# Reading a minibinder's interface with Immunity protein 10

The target is Immunity protein 10 from Pseudomonadota, possibly just one domain of it.

Target sequence: MDLHVTVSASEFDEHYEMALVYCFDQAKNYCFSLTRFPDSEEIEIMVHDQLNHRVNDLRVDLNFNSIDVALSNEVSKNLDGHASYSIVFNPSETDINELDKAFKKIFEGKSGFKNKTTN

Starting sequence of the 80-residue minibinder: MLEKFKKFVKEIAELAAKAAAHGFTALFKEVHKLYYETVDVRDNLAELTEFEKSSELMGTFLALEHLQEKFERLVAEQAQ

Predicted structure:
Amino acid sequence: MDLHVTVSASEFDEHYEMALVYCFDQAKNYCFSLTRFPDSEEIEIMVHDQLNHRVNDLRVDLNFNSIDVALSNEVSKNLDGHASYSIVFNPSETDINELDKAFKKIFEGKSGFKNKTTN
Amino acid sequence: MLEKFKKFVKEIAELAAKAAAHGFTALFKEVHKLYYETVDVRDNLAELTEFEKSSELMGTFLALEHLQEKFERLVAEQAQ
């Protein structure tokens, strides 16, 4: 699924007390989010109209102007059926260092996240 | 959107009552904070952008789900 988004990212959002990456495509009225509470071993995926699923890990690549997500078929079936996302954001409007910190917190102790903006 | 936040406020209030009845003081304080924050969002929805509304919907749902699970864990610990 191809998304063109505004991104909000926090290593720790003081309002909701969790790590979050929140992507919203206003034209499609579609969200993709990853969150993790400090006391949880699971990542929660939420898409579209509050379809949510918890996983131990998933594939996420952070590029200069995009986030690439790969979900297993089982995970995609428990959501709205999309097994992959190409999430394009505007790097001049996005704090990529905060985005990297948020992903690193969400994936703490896990291997599914790669920052591809280095190298 | 308004109806979703009205439902959240009701569910959060119910959890607060359960936490108080069980003497879960720390949990009650967390739920009470979420209650007032969610009431504020409900009452000010017209002032939010579509991005902000969507973000608040996500965050409120996840925060409530987390506190409900914390309640269930505390109940299970109390029964031991």
């Amino acid at each position: 699924m191809d998304l063109h988004v505004t991104v909000s990212a926090s290593e720790f959002d003081e309002h909701y007390e969790m790590a979050l990456v929140y992507c919203f495509d206003q034209a499609k009225n579609y969200c993709f989010s990853l969150t993790r509470f400090p006391d949880s071993e699971e990542i929660e995926i939420m898409v579209h109209d509050q379809l949510n699923h918890r996983v131990n890990d998933l594939r996420v690549d952070l590029n200069f102007n995009s986030i690439d997500v790969a979900l297993s078929n089982e995970v995609s079936k428990n959501l709205d059926g999309h097994a992959s996302y190409s999430i394009v954001f505007n790097p001049s409007e996005t704090d990529i260092n905060e985005l990297d910190k948020a992903f690193k917190k969400i994936f703490e102790g896990k291997s599914g996240f790669k920052n591809k903006t280095t190298n | 959107m308004l109806e979703k936040f009205k439902k959240f406020v009701k569910e959060i209030a119910e959890l607060a009552a359960k936490a108080a009845a069980h003497g879960f003081t720390a949990l009650f304080k967390e739920v009470h904070k979420l209650y007032y924050e969610t009431v504020d969002v409900r009452d000010n929805l017209a002032e939010l952008t579509e991005f902000e509304k969507s973000s608040e919907l996500m965050g409120t749902f996840l925060a409530l789900e987390h506190l409900q699970e914390k309640f269930e864990r505390l109940v299970a610990e109390q029964a031991q």

The site combines a greasy patch on the target's strands (Y22, F24, M46) with loops, notably D13 to M18. Binder helix 3 lies across the strands, while helix 2 meets that loop. All structures and binding effects here are computed rather than measured. Each variant is built on the baseline, the best design so far, and compared with it.

## The strands and their neighbouring loop

Is the variant with K to S at position 33 and L to R at position 62 better, worse or tied?

Result: Predicted to be far worse, with no reliable docking. The swaps remove a salt bridge to target E17 and a leucine nestled against target M18, T35, E44 and M46. Either loss could be responsible.

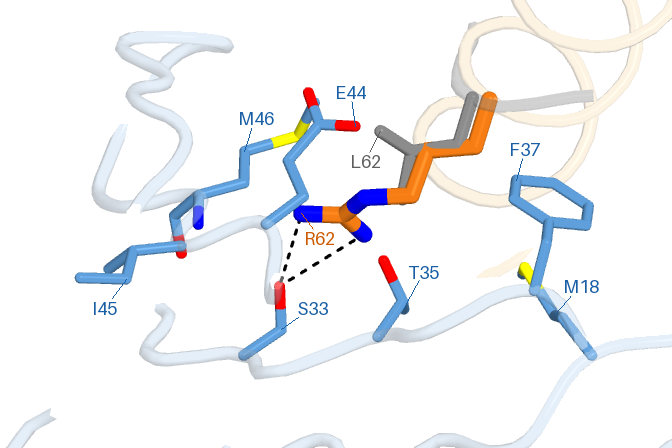
L to R at position 62, old side chain gray and new orange, with target residues including M18 and M46 in blue. Only one of the repeated predictions is pictured each time, with dashes for its possible hydrogen bonds; the description keeps to bonds found in a majority of the models.

Does binding survive E to Q at position 50 intact?

Result: Yes, predicted binding is about the same. Glutamate only grazes target F24, whereas neutral glutamine rests against it. That brings no clear benefit, and the baseline stays.

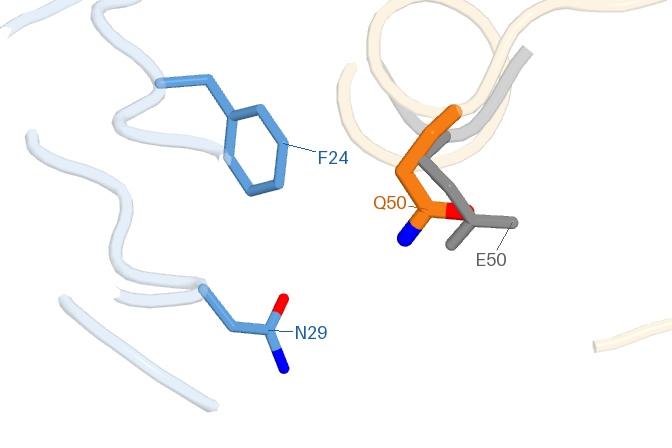
E to Q at position 50, near target F24 and N29.

What happens to binding with S to Y at position 55?

Result: Predicted binding falls sharply. Serine touches target Y22, with a backbone hydrogen bond between them, while the tyrosine variant finds no convincing placement. The contacts do not explain why.

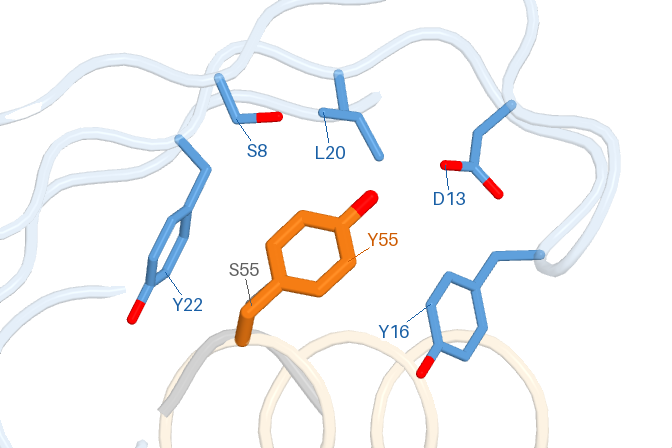
S to Y at position 55, overlaid on the baseline pose near target D13, Y16 and Y22.

How does E to D at position 30 with L to H at position 62 rank?

Result: Far worse in the prediction, and its docking is uncertain. Aspartate keeps a negative charge near target E17, and histidine brings a polar ring to the target's methionines. Losing leucine is a plausible cause, but neither swap is isolated.

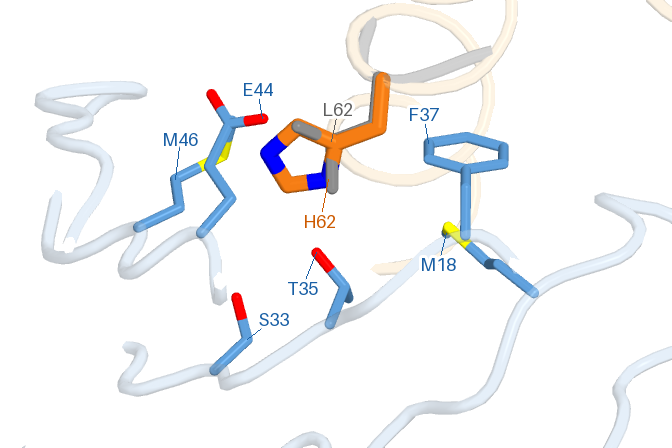
L to H at position 62, overlaid on the baseline pose near target M18, T35 and M46.

Does binding hold up under G to W at position 59?

Result: No, it is predicted to weaken, and the binder's placement becomes unclear. Glycine just brushes target Y16 and M18, so a large ring probably crowds the loop.

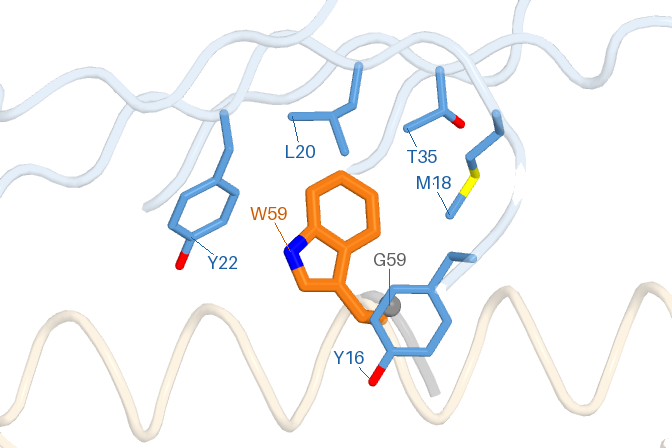
G to W at position 59, near target Y16 and M18.

What does S to I at position 55 do to binding?

Result: Modelled binding decreases, with no dependable pose. Isoleucine branches close to the backbone and may disturb the hydrogen bond to target Y22.

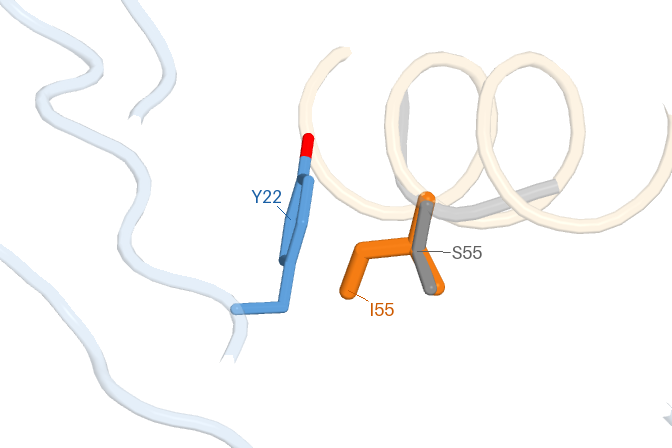
S to I at position 55, overlaid on the baseline pose beside target Y22.

Better, worse or a tie: E to Y at position 56 with F to N at position 61?

Result: A predicted tie, so neither is kept. Tyrosine trades a hydrogen bond to target Y16 for packing, and binder L34 also meets that ring. Asparagine retains phenylalanine's contact with target Q50 but loses M46. The swaps may be neutral or may cancel out.

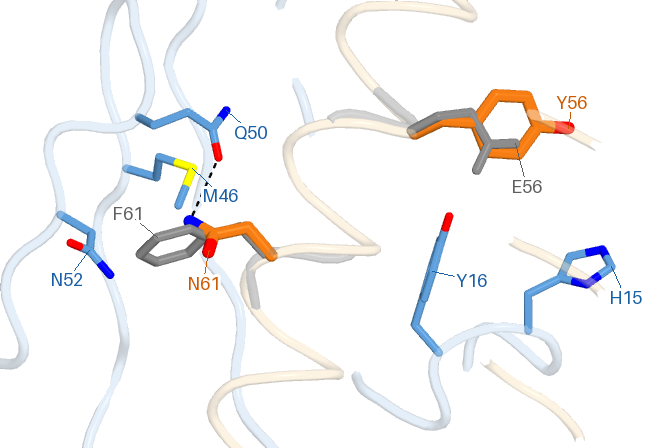
E to Y at position 56 and F to N at position 61, near target Y16, M46 and Q50.

## Helix 2 beside target H15 and E17

Does binding withstand E to I at position 37 with L to N at position 57?

Result: No, it is predicted to weaken greatly, without a trustworthy pose. In the baseline, glutamate touches and hydrogen-bonds to target H15, and leucine leans on target Q50. This pair cannot separate their contributions.

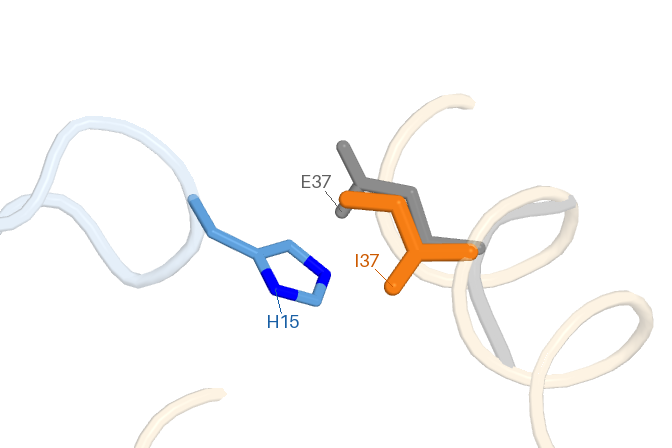
E to I at position 37 from the paired variant, overlaid on the baseline pose beside target H15.

What happens with E to I at position 37 alone?

Result: Predicted binding drops steeply, and docking is again unresolved. This swap is enough to do the damage, perhaps because isoleucine's side chain cannot hydrogen-bond to target H15.

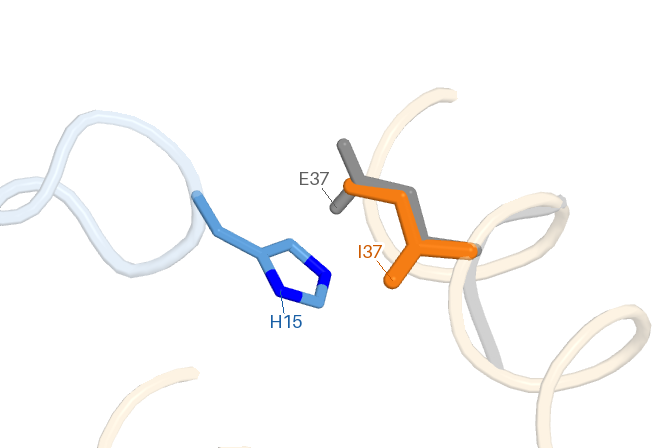
E to I at position 37, overlaid on the baseline pose beside target H15.

Is E to R at position 30 better, worse or a tie?

Result: Predicted to be far better, making it the new baseline. Glutamate sits near the equally negative target E17. Arginine instead packs against E17, forms a salt bridge with it and hydrogen-bonds to the target's H15 backbone. Turning repulsion into attraction probably outweighs a lost hydrogen bond between binder E65 and target N52.

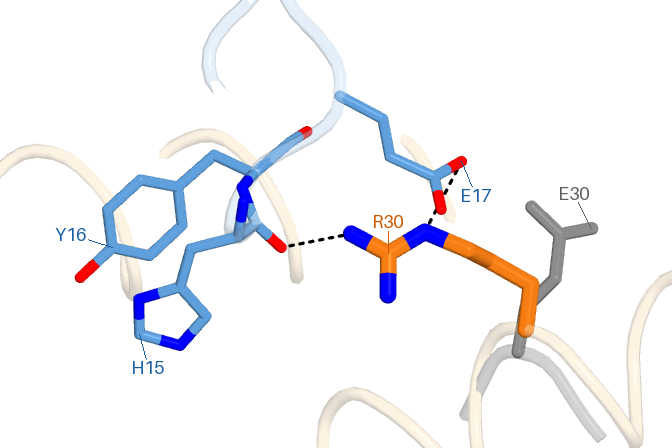
E to R at position 30, near target H15 and E17.

## Along helix 3

Does binding stay intact with T to I at position 60?

Result: Yes, it is predicted to stay level, and the swap is not kept. Isoleucine presses against target Y16, which threonine hardly reaches. Binder E65 regains its bond to target N52, while binder L57 loses contact with target Q50.

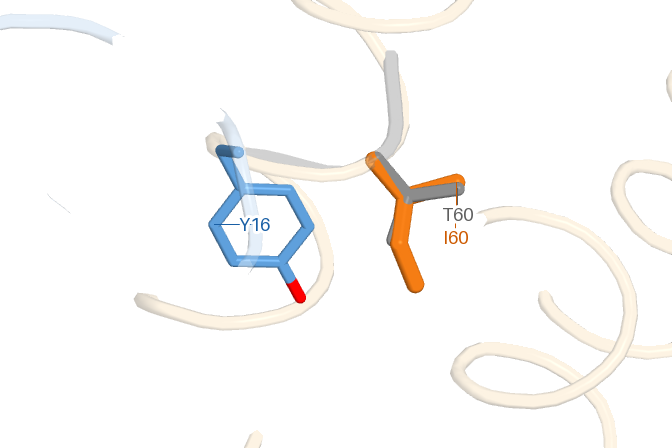
T to I at position 60, beside target Y16.

How does binding respond to E to Q at position 50 with S to Y at position 55?

Result: Predicted binding increases, and both swaps join the baseline. Glutamine settles against target F24 and hydrogen-bonds to N29. Where serine touches target Y22, tyrosine reaches Y16, L20 and Y22, with a hydrogen bond to D13 and a backbone one to Y22. Binder T60 gains a hydrogen bond to target Y16, and binder K70 a salt bridge to target D39.

Alone in the starting design, this tyrosine ranks far worse. Its value seems to depend on context, which now includes binder R30 and Q50.

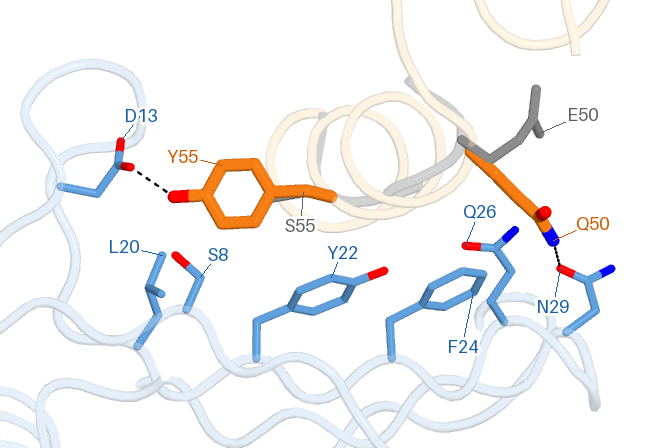
E to Q at position 50 and S to Y at position 55, near target D13, Y22, F24 and N29.

Where does Q to L at position 50 rank?

Result: A computed tie, so glutamine stays. Leucine still touches target F24 but loses the hydrogen bond to N29, while binder L57 gains a backbone bond to target Q50. The N29 bond appears dispensable.

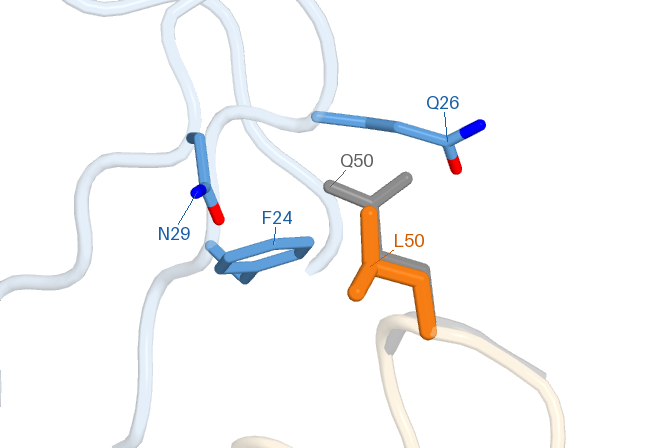
Q to L at position 50, near target F24 and N29.

Does binding survive G to I at position 59?

Result: No, predicted binding is much weaker. Isoleucine makes fuller contact with target Y16 and M18, but binder K33 loses its links to target E14 and E17, and binder F51 loses target S8. As with tryptophan, added bulk probably prevents a close fit.

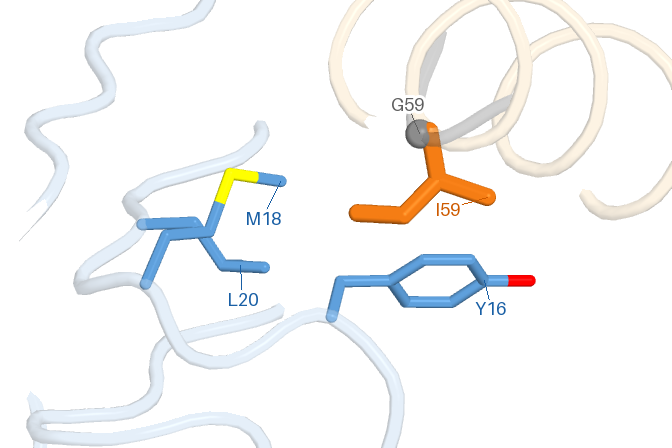
G to I at position 59, near target Y16, M18 and L20.

What follows from H to W at position 66?

Result: A large fall in modelled binding, with no settled pose. Histidine lies against target F37 and hydrogen-bonds to D39. Tryptophan may be too large to do both.

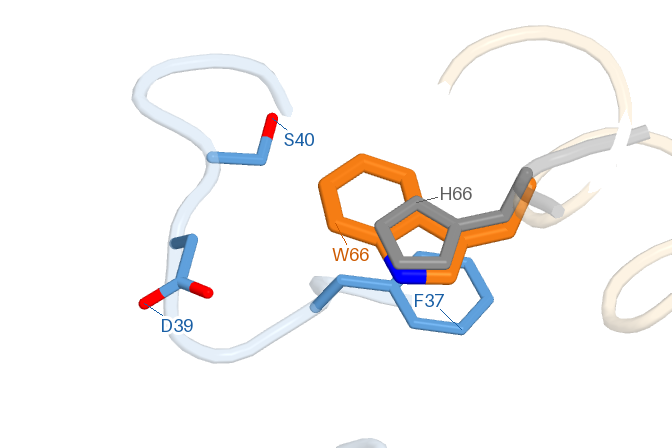
H to W at position 66, near target F37 and D39.

## Around target Y16 and E17

Does E to H at position 56 come out better, worse or tied?

Result: Better by prediction, and it enters the baseline. Histidine preserves glutamate's hydrogen bond to target Y16 and adds packing, a combination that may explain the gain. Binder Y55 also packs against target D13, and binder L57 gains a backbone bond to target Q50. Binder E37 loses its hydrogen bond to target H15, so that bond seems unnecessary here.

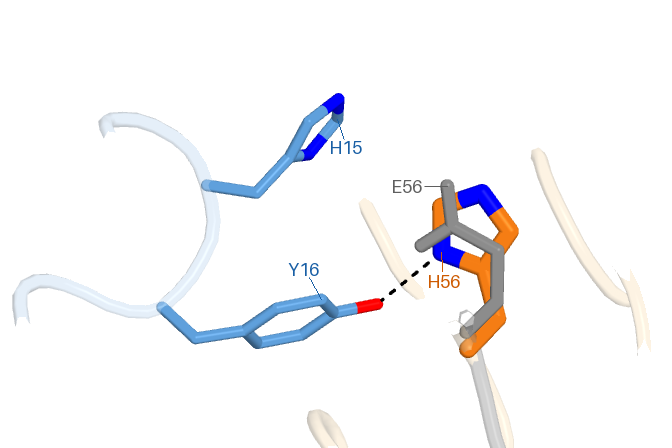
E to H at position 56, near target H15 and Y16.

Does binding hold with R to E at position 30?

Result: No, it is expected to weaken, so arginine stays. The salt bridge to target E17 and the bond to the H15 backbone disappear, and two negative charges meet again.

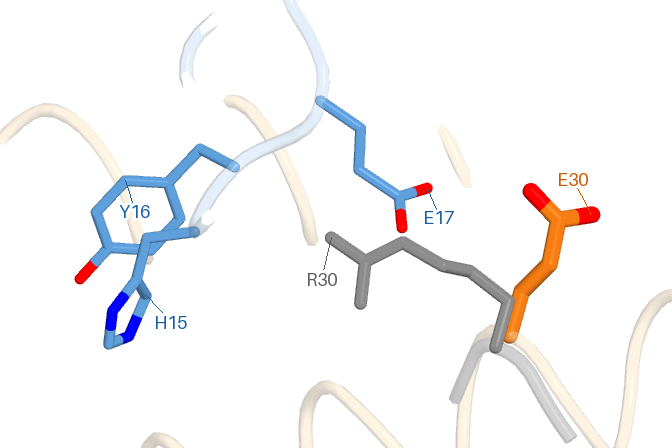
R to E at position 30, near target H15 and E17.

## The whole interface

The best design ranks far above the start in predicted binding. It carries E to R at position 30, E to Q at position 50, S to Y at position 55 and E to H at position 56.

Final sequence: MLEKFKKFVKEIAELAAKAAAHGFTALFKRVHKLYYETVDVRDNLAELTQFEKSYHLMGTFLALEHLQEKFERLVAEQAQ

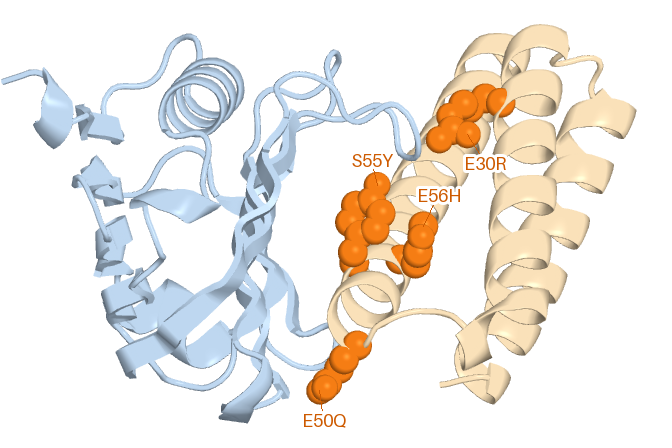
The final complex, with the target pale blue, the binder pale orange and the side chains changed from the start as orange spheres.

The predictions favor a hydrophobic centre with matched charges around it. Binder F51, M58, F61 and L62 cover the strands, and both variants with a polar residue at 62 fare poorly, though each carries a second swap. The clearest preference is a positive side chain at binder position 30, facing target E17 alongside binder K33. Binder K4 and R73 pair with target D49 and D39, and binder E65 and E69 with target R54.

Near target Y16, the predictions favor rings that both pack and hydrogen-bond: histidine at binder position 56 and, depending on context, tyrosine at 55. Binder position 50 is tolerant. They argue against an acid at binder position 30, isoleucine at 37, tryptophan in place of histidine at 66, and bulk at 59, where glycine appears to let the helix sit close to the target.